The starting design is a nanobody modelled against bacterial ribosome hibernation promoting factor, where it lies across a helix and the neighbouring N-terminal segment.

Target sequence: MSNNPHVINVGLTFRNVEATDAIKSYATEKITHCLEKFVHQDTEAHVVLRVEKNRQIAEVTFHLNGAHFNGKEESADLYAAIDALVDSLGHQLRKHKEKLTSHH

Starting nanobody: QLQLVESGGGLVQAGGSLRLSCTASGFNIVMGWFRQGPGKEREFVASIKWFYGKAYYADSVKGRFTISRDNAKNTLYLQMNSLKSEDTAVYYCAASQVNVLASPKRAQYWGKGTRVTVSS

Predicted structure:
Amino acid sequence: MSNNPHVINVGLTFRNVEATDAIKSYATEKITHCLEKFVHQDTEAHVVLRVEKNRQIAEVTFHLNGAHFNGKEESADLYAAIDALVDSLGHQLRKHKEKLTSHH
Amino acid sequence: QLQLVESGGGLVQAGGSLRLSCTASGFNIVMGWFRQGPGKEREFVASIKWFYGKAYYADSVKGRFTISRDNAKNTLYLQMNSLKSEDTAVYYCAASQVNVLASPKRAQYWGKGTRVTVSS
């Protein structure tokens, strides 16, 4: 299997959004694909997908290596919001990893 | 809930080929195949990430088996080539809503299995 066999469990919360199998799979796989590159233990992340009026919002929170991470992005559609969220998280996680390796 | 139905098992001569199918109903992000030979524990064969398509294989089947999926039909496949007698087993489709499907403990959903017998 991969060099990182740790389980990432994504809990999804939907507010004012129909929870289709498609968006559940998309959000869950996108978030886990991002996180699995960085985890060193089994990890749980909580994702909220919500619509407020004309705003489509994706949020995530989780703990990794003793640090708390969060992100929030919005877009014209929810899939785009998820993509933006994943990109933002990837940047945050790479930056955090670089700080750790530069001190050791 | 997720339901999995396997098909395509049968009797085949060593060196032959067989293709297994598994139709899924419901949400998942990793699907895969496990097998259980006579007197053995269920073991990992192959898995595939549903959207990204990245595949993983047990060393014993690398180069001989190919896992694939058809997202539109929500169907998983296992193409088994150059079959050996040690490939004789009940093959199980499995699925997960987490990122890992490398051991039976990680599978959240199972099919009933389809029997593959490889004769010499």
């Amino acid at each position: 299997m991969s060099n990182n066999p740790h389980v990432i469990n994504v809990g999804l919360t939907f507010r004012n959004v129909e929870a289709t199998d498609a968006i559940k799979s998309y959000a869950t796989e996108k978030i886990t694909h991002c996180l699995e590159k960085f985890v060193h233990q089994d990890t749980e992340a909580h994702v909220v997908l919500r619509v407020e009026k004309n705003r489509q919002i994706a949020e995530v929170t989780f703990h990794l290596n003793g640090a708390h991470f969060n992100g929030k992005e919005e877009s014209a559609d929810l899939y785009a919001a998820i993509d933006a969220l994943v990109d933002s998280l990837g940047h945050q996680l790479r930056k955090h990893k670089e700080k750790l390796t530069s001190h050791h | 809930q997720l339901q999995l139905v396997e098909s395509g098992g049968g009797l085949v001569q060593a060196g032959g080929s067989l293709r297994l199918s598994c139709t899924a109903s419901g949400f998942n992000i990793v699907m895969g195949w496990f097998r259980q030979g006579p007197g053995k524990e269920r073991e990992f064969v192959a898995s595939i990430k549903w959207f990204y398509g990245k595949a993983y294989y047990a060393d014993s089947v690398k180069g001989r088996f190919t896992i694939s999926r058809d997202n539109a039909k929500n169907t998983l496949y296992l193409q088994m080539n150059s079959l050996k007698s040690e490939d004789t087993a009940v093959y199980y489709c499995a699925a997960s809503q987490v990122n890992v499907l490398a051991s039976p403990k990680r599978a959240q959903y199972w099919g009933k299995g389809t029997r593959v017998t490889v004769s010499s």

Numbering is sequential along each chain, not by an antibody scheme, and all mutations are in the binder. Every structure and binding outcome here is a prediction, with no experimental measurement behind it.

Binder F27, N28, I29, F51 and Y52 line the target helix from D21 to H33, while binder K49 forms a salt bridge with target E36. Binder V98, V100 and R106 gather around target V7, N99 sits between target I8 and the helix, and binder Y56 touches target M1. This design is the current lead until a variant outranks it.

## Variant 1

Do W to Y at position 50 and N to L at position 99 leave binding intact?

Result: No, predicted binding is severely impaired, and no reliable pose emerges. W50 only grazes target E29, whereas N99 hydrogen-bonds to target E36 and the backbone of H6 and I8. Leucine's side chain cannot make such bonds, a plausible cause, though neither mutation is isolated.

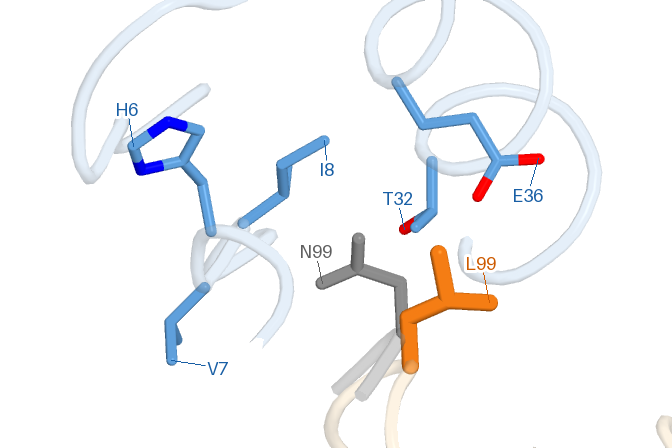
N to L at position 99, with the old side chain gray, the new one orange, and target H6, I8, T32 and E36 blue. These views use one predicted model apiece and draw its polar contacts as dashes; a bond that most other predictions lack is treated as absent in the text.

## Variant 2

How do N to I at position 99 and R to F at position 106 affect recognition of the target?

Result: Predicted recognition suffers greatly. Isoleucine lacks the hydrogen-bonding amide of N99, and phenylalanine replaces an arginine resting on target V7. The variant cannot be placed confidently, and each mutation's share is unclear.

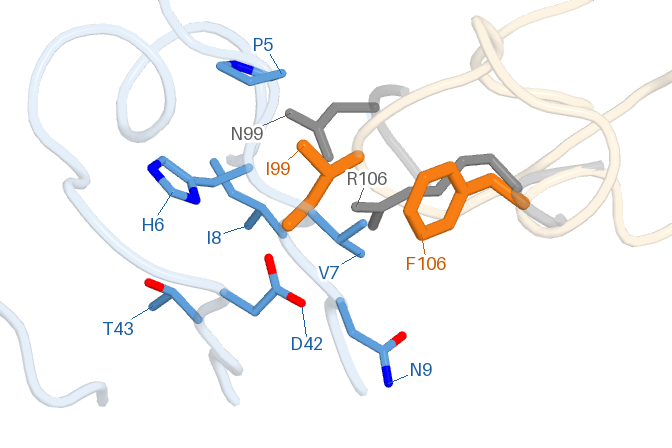
N to I at position 99 and R to F at position 106, overlaid on the lead's pose near target H6, V7, I8 and D42.

## Variant 3

Is F to D at position 27 favourable or unfavourable for binding?

Result: Strongly unfavourable in the prediction, with no dependable pose. F27 lies against target D21, K24, S25 and T28. Aspartate probably forfeits that packing while bringing negative charge near D21.

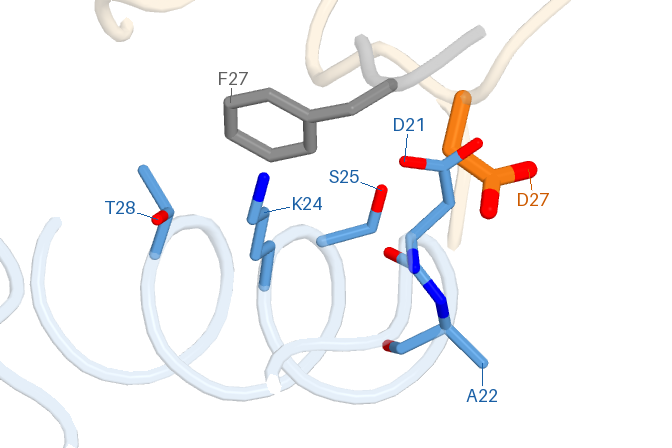
F to D at position 27, overlaid on the lead's pose beside target D21, K24, S25 and T28.

## Variant 4

Does R to Q at position 106 leave binding intact?

Result: Yes, predicted binding is essentially untouched, and the current lead stays. Glutamine gives up arginine's contact with target V7, and binder V100 also loses touch with V7, suggesting that these contacts contribute little.

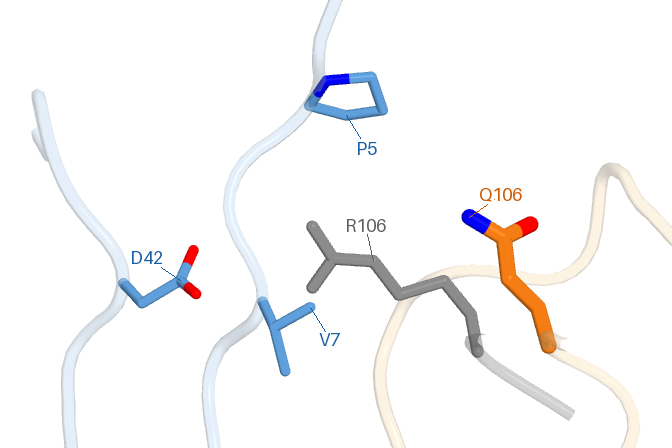
R to Q at position 106, with target P5, V7 and D42.

## Variant 5

What does Y to S at position 52 do to recognition?

Result: Modelled recognition suffers. Y52 makes a backbone hydrogen bond to target E29 and packs against E29 and H33. Serine is probably too small to replace the ring, although its pose is uncertain.

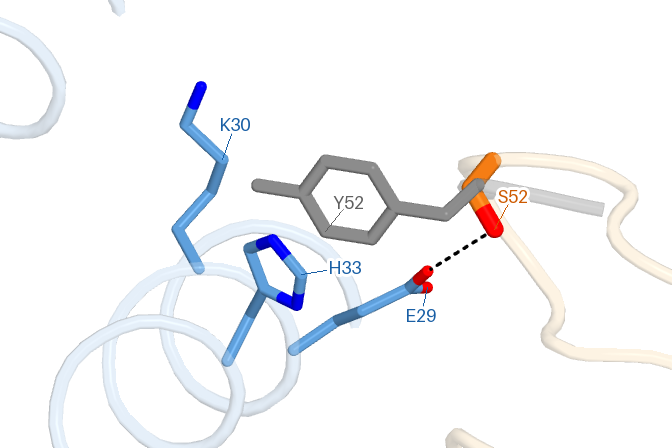
Y to S at position 52, with target E29, K30 and H33.

## Variant 6

Is W to I at position 50 favourable or unfavourable?

Result: Favourable for predicted binding, so this becomes the current lead. Where tryptophan only brushes target E29, I50 makes a backbone hydrogen bond to it, and binder Y52 gains contact with target K30. The smaller side chain may let this loop settle against the helix.

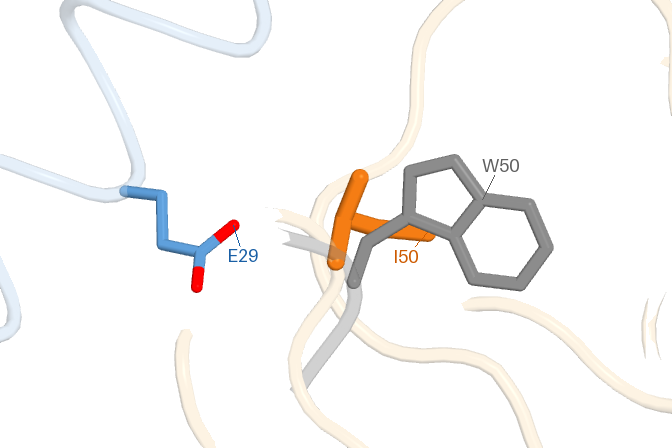
W to I at position 50, with target E29.

## Variant 7

Does F to E at position 27 preserve binding?

Result: No, computed binding falls sharply, and the pose is unresolved. Glutamate is longer than aspartate, but likewise puts an acid where a ring covers target D21, K24, S25 and T28. Extra reach apparently cannot compensate.

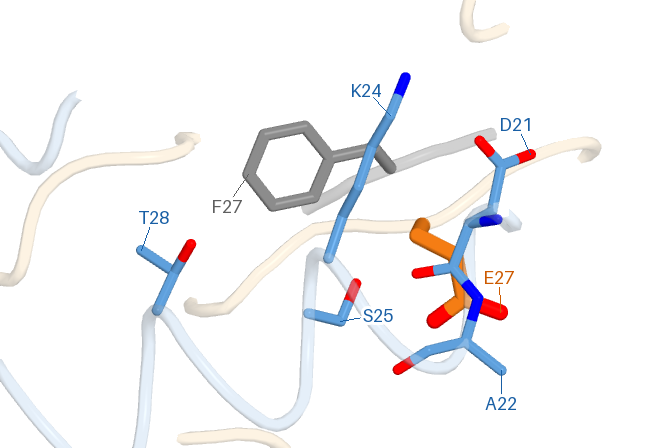
F to E at position 27, overlaid on the lead's pose beside target D21, K24, S25 and T28.

## Variant 8

How does recognition respond to N to K at position 28 together with Y to W at position 56?

Result: Predicted recognition improves, and both mutations join I50 in the current lead. K28 keeps the backbone hydrogen bond to target S25. By this stage Y56 has no stable target contact, and W56 gains none. The contacts neither explain the improvement nor show which mutation supplies it.

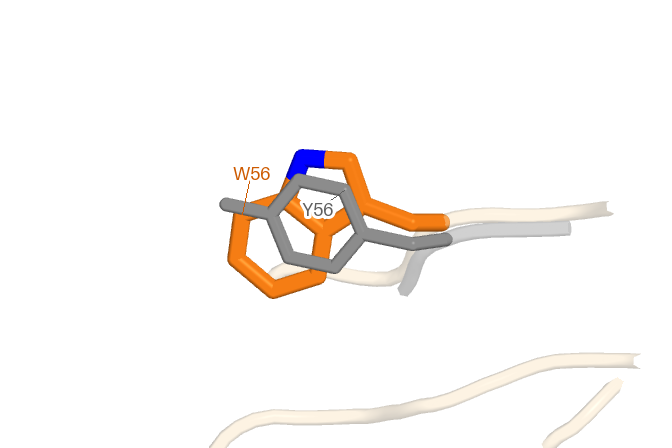
Y to W at position 56, with no target residue close enough to draw.

## Variant 9

In this new lead, is Y to S at position 52 favourable or unfavourable?

Result: Strongly unfavourable, as modelled. Serine keeps the backbone hydrogen bond to target E29 but loses the packing against E29, K30 and H33. A hydrogen bond that the current lead makes from K49 to target H33 also disappears. The backbone bond alone seems insufficient.

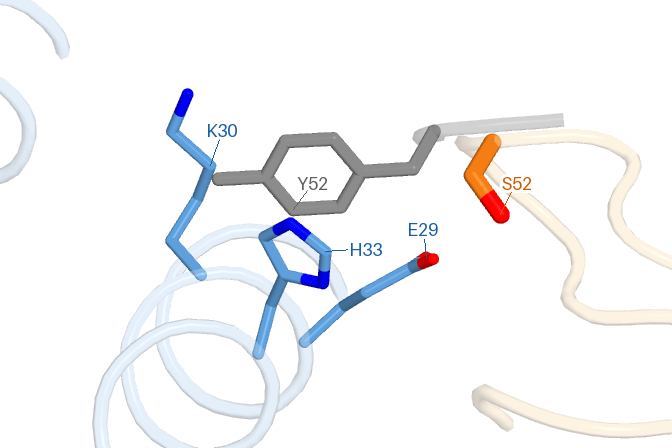
Y to S at position 52, with target E29, K30 and H33.

## Variant 10

Does N to Q at position 99 leave binding intact?

Result: No, predicted binding is much weaker. Glutamine still bonds to the backbone of target H6 and I8, but loses the hydrogen bond to E36 and contact with V7. Binder K49 also releases target H33. One extra methylene appears to spoil the bridge from strand to helix.

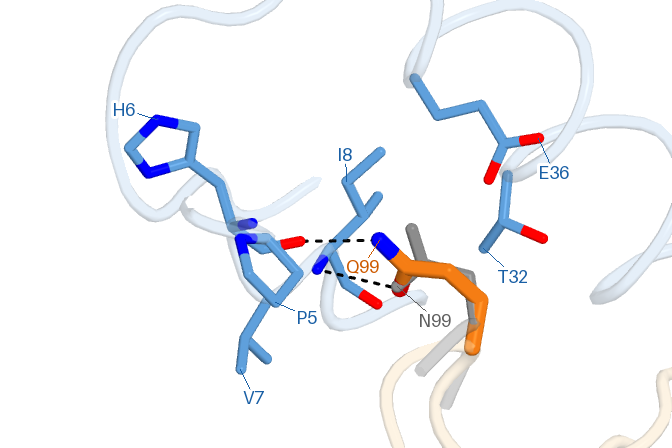
N to Q at position 99, with target H6, V7, I8, T32 and E36.

## Variant 11

What effect does Y to D at position 52 have on recognition?

Result: Recognition is predicted to suffer. Tyrosine's contacts give way to a negative charge near target E29, which probably repels it. Also lost are the bonds from binder K49 to target H33 and binder F51 to target E29, and N99's packing against target T32. These losses do not explain why aspartate costs less than serine in this lead.

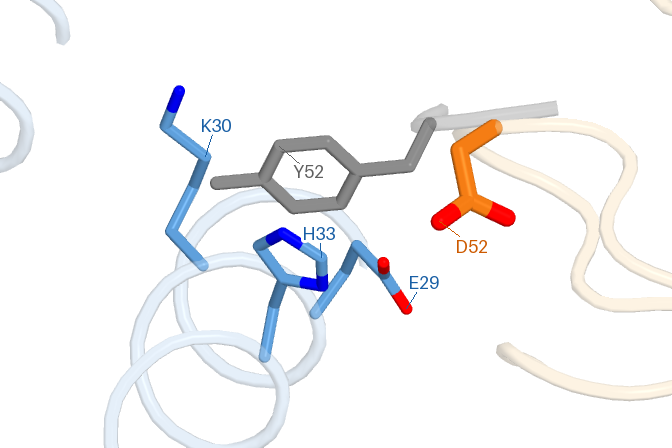
Y to D at position 52, with target E29, K30 and H33.

## Variant 12

Is F to S at position 51 favourable or unfavourable?

Result: Unfavourable for computed binding. Serine retains the backbone bond to target E29 but not the packing against S25, Y26 and E29. Binder Y52 loses its E29 bond and K30 contact, and binder K49 its H33 bond, so hydrophobic bulk here may steady the whole loop.

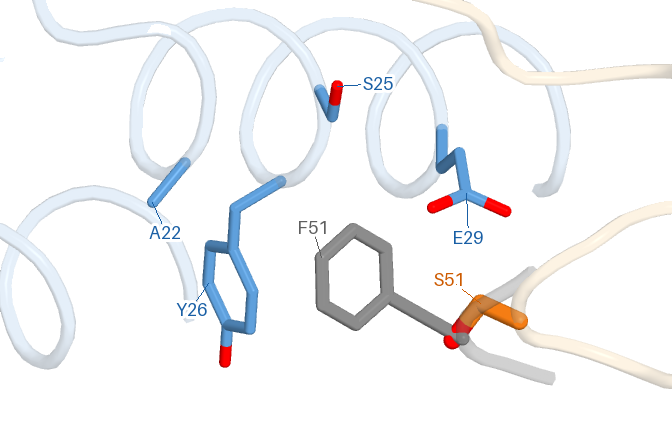
F to S at position 51, with target S25, Y26 and E29.

## Variant 13

Does binding hold up after N to Y at position 99?

Result: No, it is predicted to drop steeply, with no trustworthy pose. Tyrosine is probably too large for the space between target I8 and T32, and unable to reproduce asparagine's hydrogen bonds.

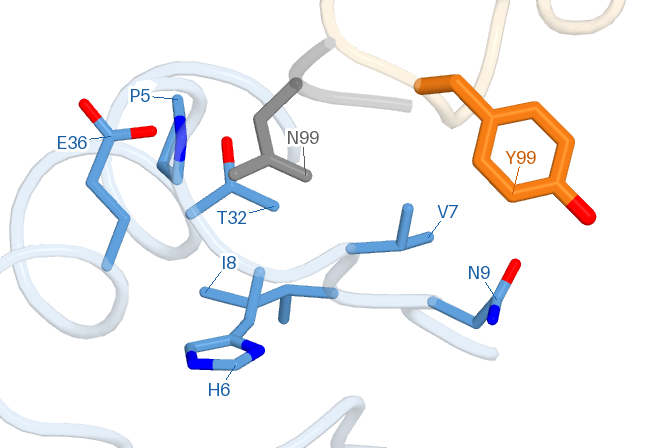
N to Y at position 99, overlaid on the lead's pose near target H6, I8, T32 and E36.

## Variant 14

How does N to I at position 99, on its own, affect recognition?

Result: Modelled recognition suffers badly, and the binder's placement is uncertain. The likely cause is the loss of asparagine's bonds to target H6, I8 and E36. This mutation is enough for a large loss without its partner from variant 2.

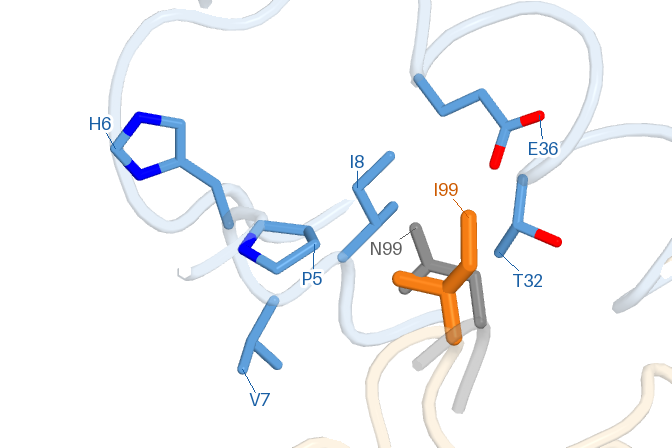
N to I at position 99, with target H6, I8, T32 and E36.

## Variant 15

Is V to W at position 98 favourable or unfavourable?

Result: Unfavourable in the prediction. Valine touches target V7 and N9, while tryptophan keeps only V7. The bulky ring seems to fit this strand less well than a compact side chain.

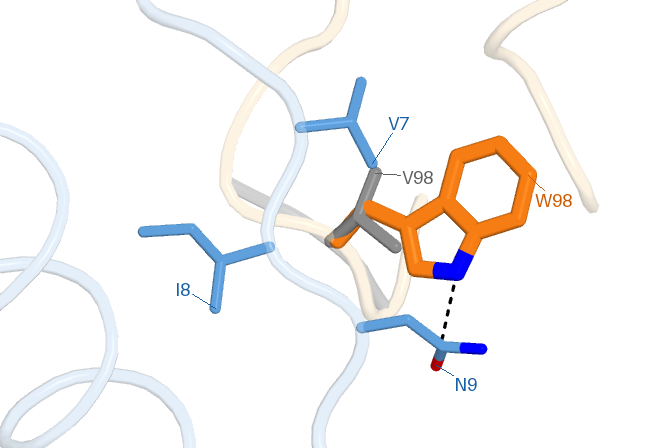
V to W at position 98, with target V7, I8 and N9.

## Variant 16

Does F to L at position 51 leave binding intact?

Result: Yes, and it improves predicted binding, so L51 joins the current lead. Leucine trades contact with target S25 for K30, keeping the Y26 and E29 packing and the backbone bond to E29. Its branched shape may suit the helix better. The bond from binder K49 to target H33 is lost here too, so it appears dispensable.

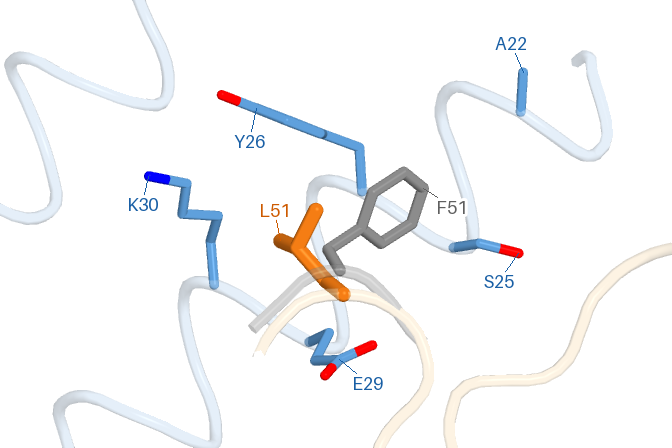
F to L at position 51, with target S25, Y26, E29 and K30.

## Variant 17

What does G to R at position 26 mean for recognition?

Result: Computed recognition suffers greatly, and no convincing pose is found. G26 just skims target D21 and S25. Although arginine could in principle pair with D21, it may lack room, or the loop may need glycine's flexibility.

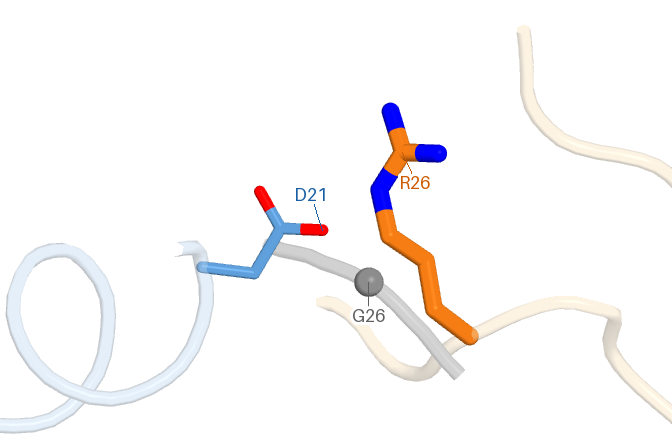
G to R at position 26, with target D21.

## Variant 18

Taken together, are F to N at position 27 and V to I at position 100 favourable or unfavourable?

Result: Strongly unfavourable for predicted binding. N27 touches target K24 and hydrogen-bonds to S25, but no longer covers D21 or T28. I100 adds target H6 to the P5 and V7 contacts, while binder I50 loses its bond to target E29. The other position 27 variants point toward the missing ring, but neither mutation is tested alone.

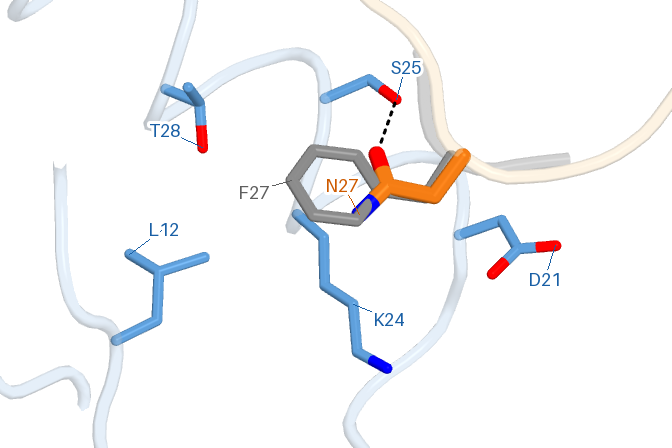
F to N at position 27, with target D21, K24, S25 and T28.

## Variant 19

With L51 in place, does N to Q at position 99 leave binding intact?

Result: No, predicted binding is again severely impaired, this time without a reliable pose. Asparagine's link from target H6 and I8 to E36 still appears to depend on its exact length.

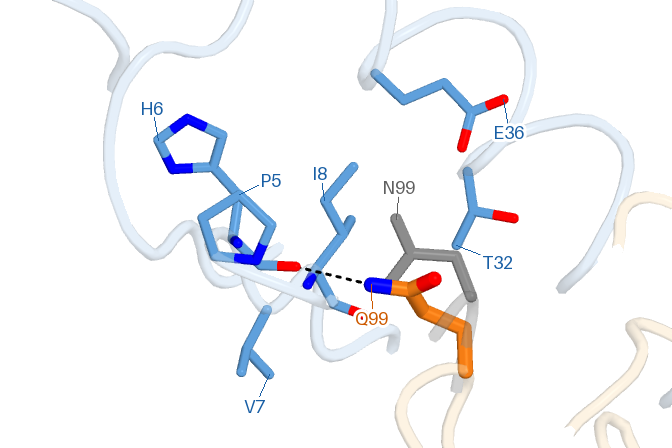
N to Q at position 99, with target H6, I8, T32 and E36.

## What the predictions favour

The best design is variant 16, which ranks far above the start and has a confidently predicted interface. It carries N to K at position 28, W to I at position 50, F to L at position 51 and Y to W at position 56.

Final sequence: QLQLVESGGGLVQAGGSLRLSCTASGFKIVMGWFRQGPGKEREFVASIKILYGKAWYADSVKGRFTISRDNAKNTLYLQMNSLKSEDTAVYYCAASQVNVLASPKRAQYWGKGTRVTVSS

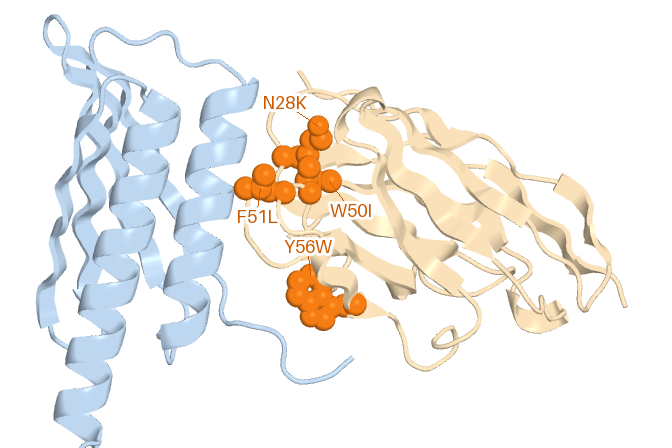
The whole final complex, with the target pale blue, the binder pale orange and side chains that differ from the start as orange spheres.

Along the target helix, the predictions favour hydrophobic and aromatic binder side chains: phenylalanine at 27, isoleucine at 50, leucine at 51 and tyrosine at 52, with backbone hydrogen bonds from positions 50 to 52 to target E29. Between strand and helix, they favour asparagine at binder position 99 over every replacement tried. They also prefer to keep the binder's small G26 and compact V98. Binder K28 and W56 are supported only as a pair, and position 106 tolerates glutamine.

The changes to avoid, on these predictions, are acids at binder positions 27 or 52, serine at 51 or 52, bulky residues at 26 or 98, and longer or hydrophobic substitutes for N99.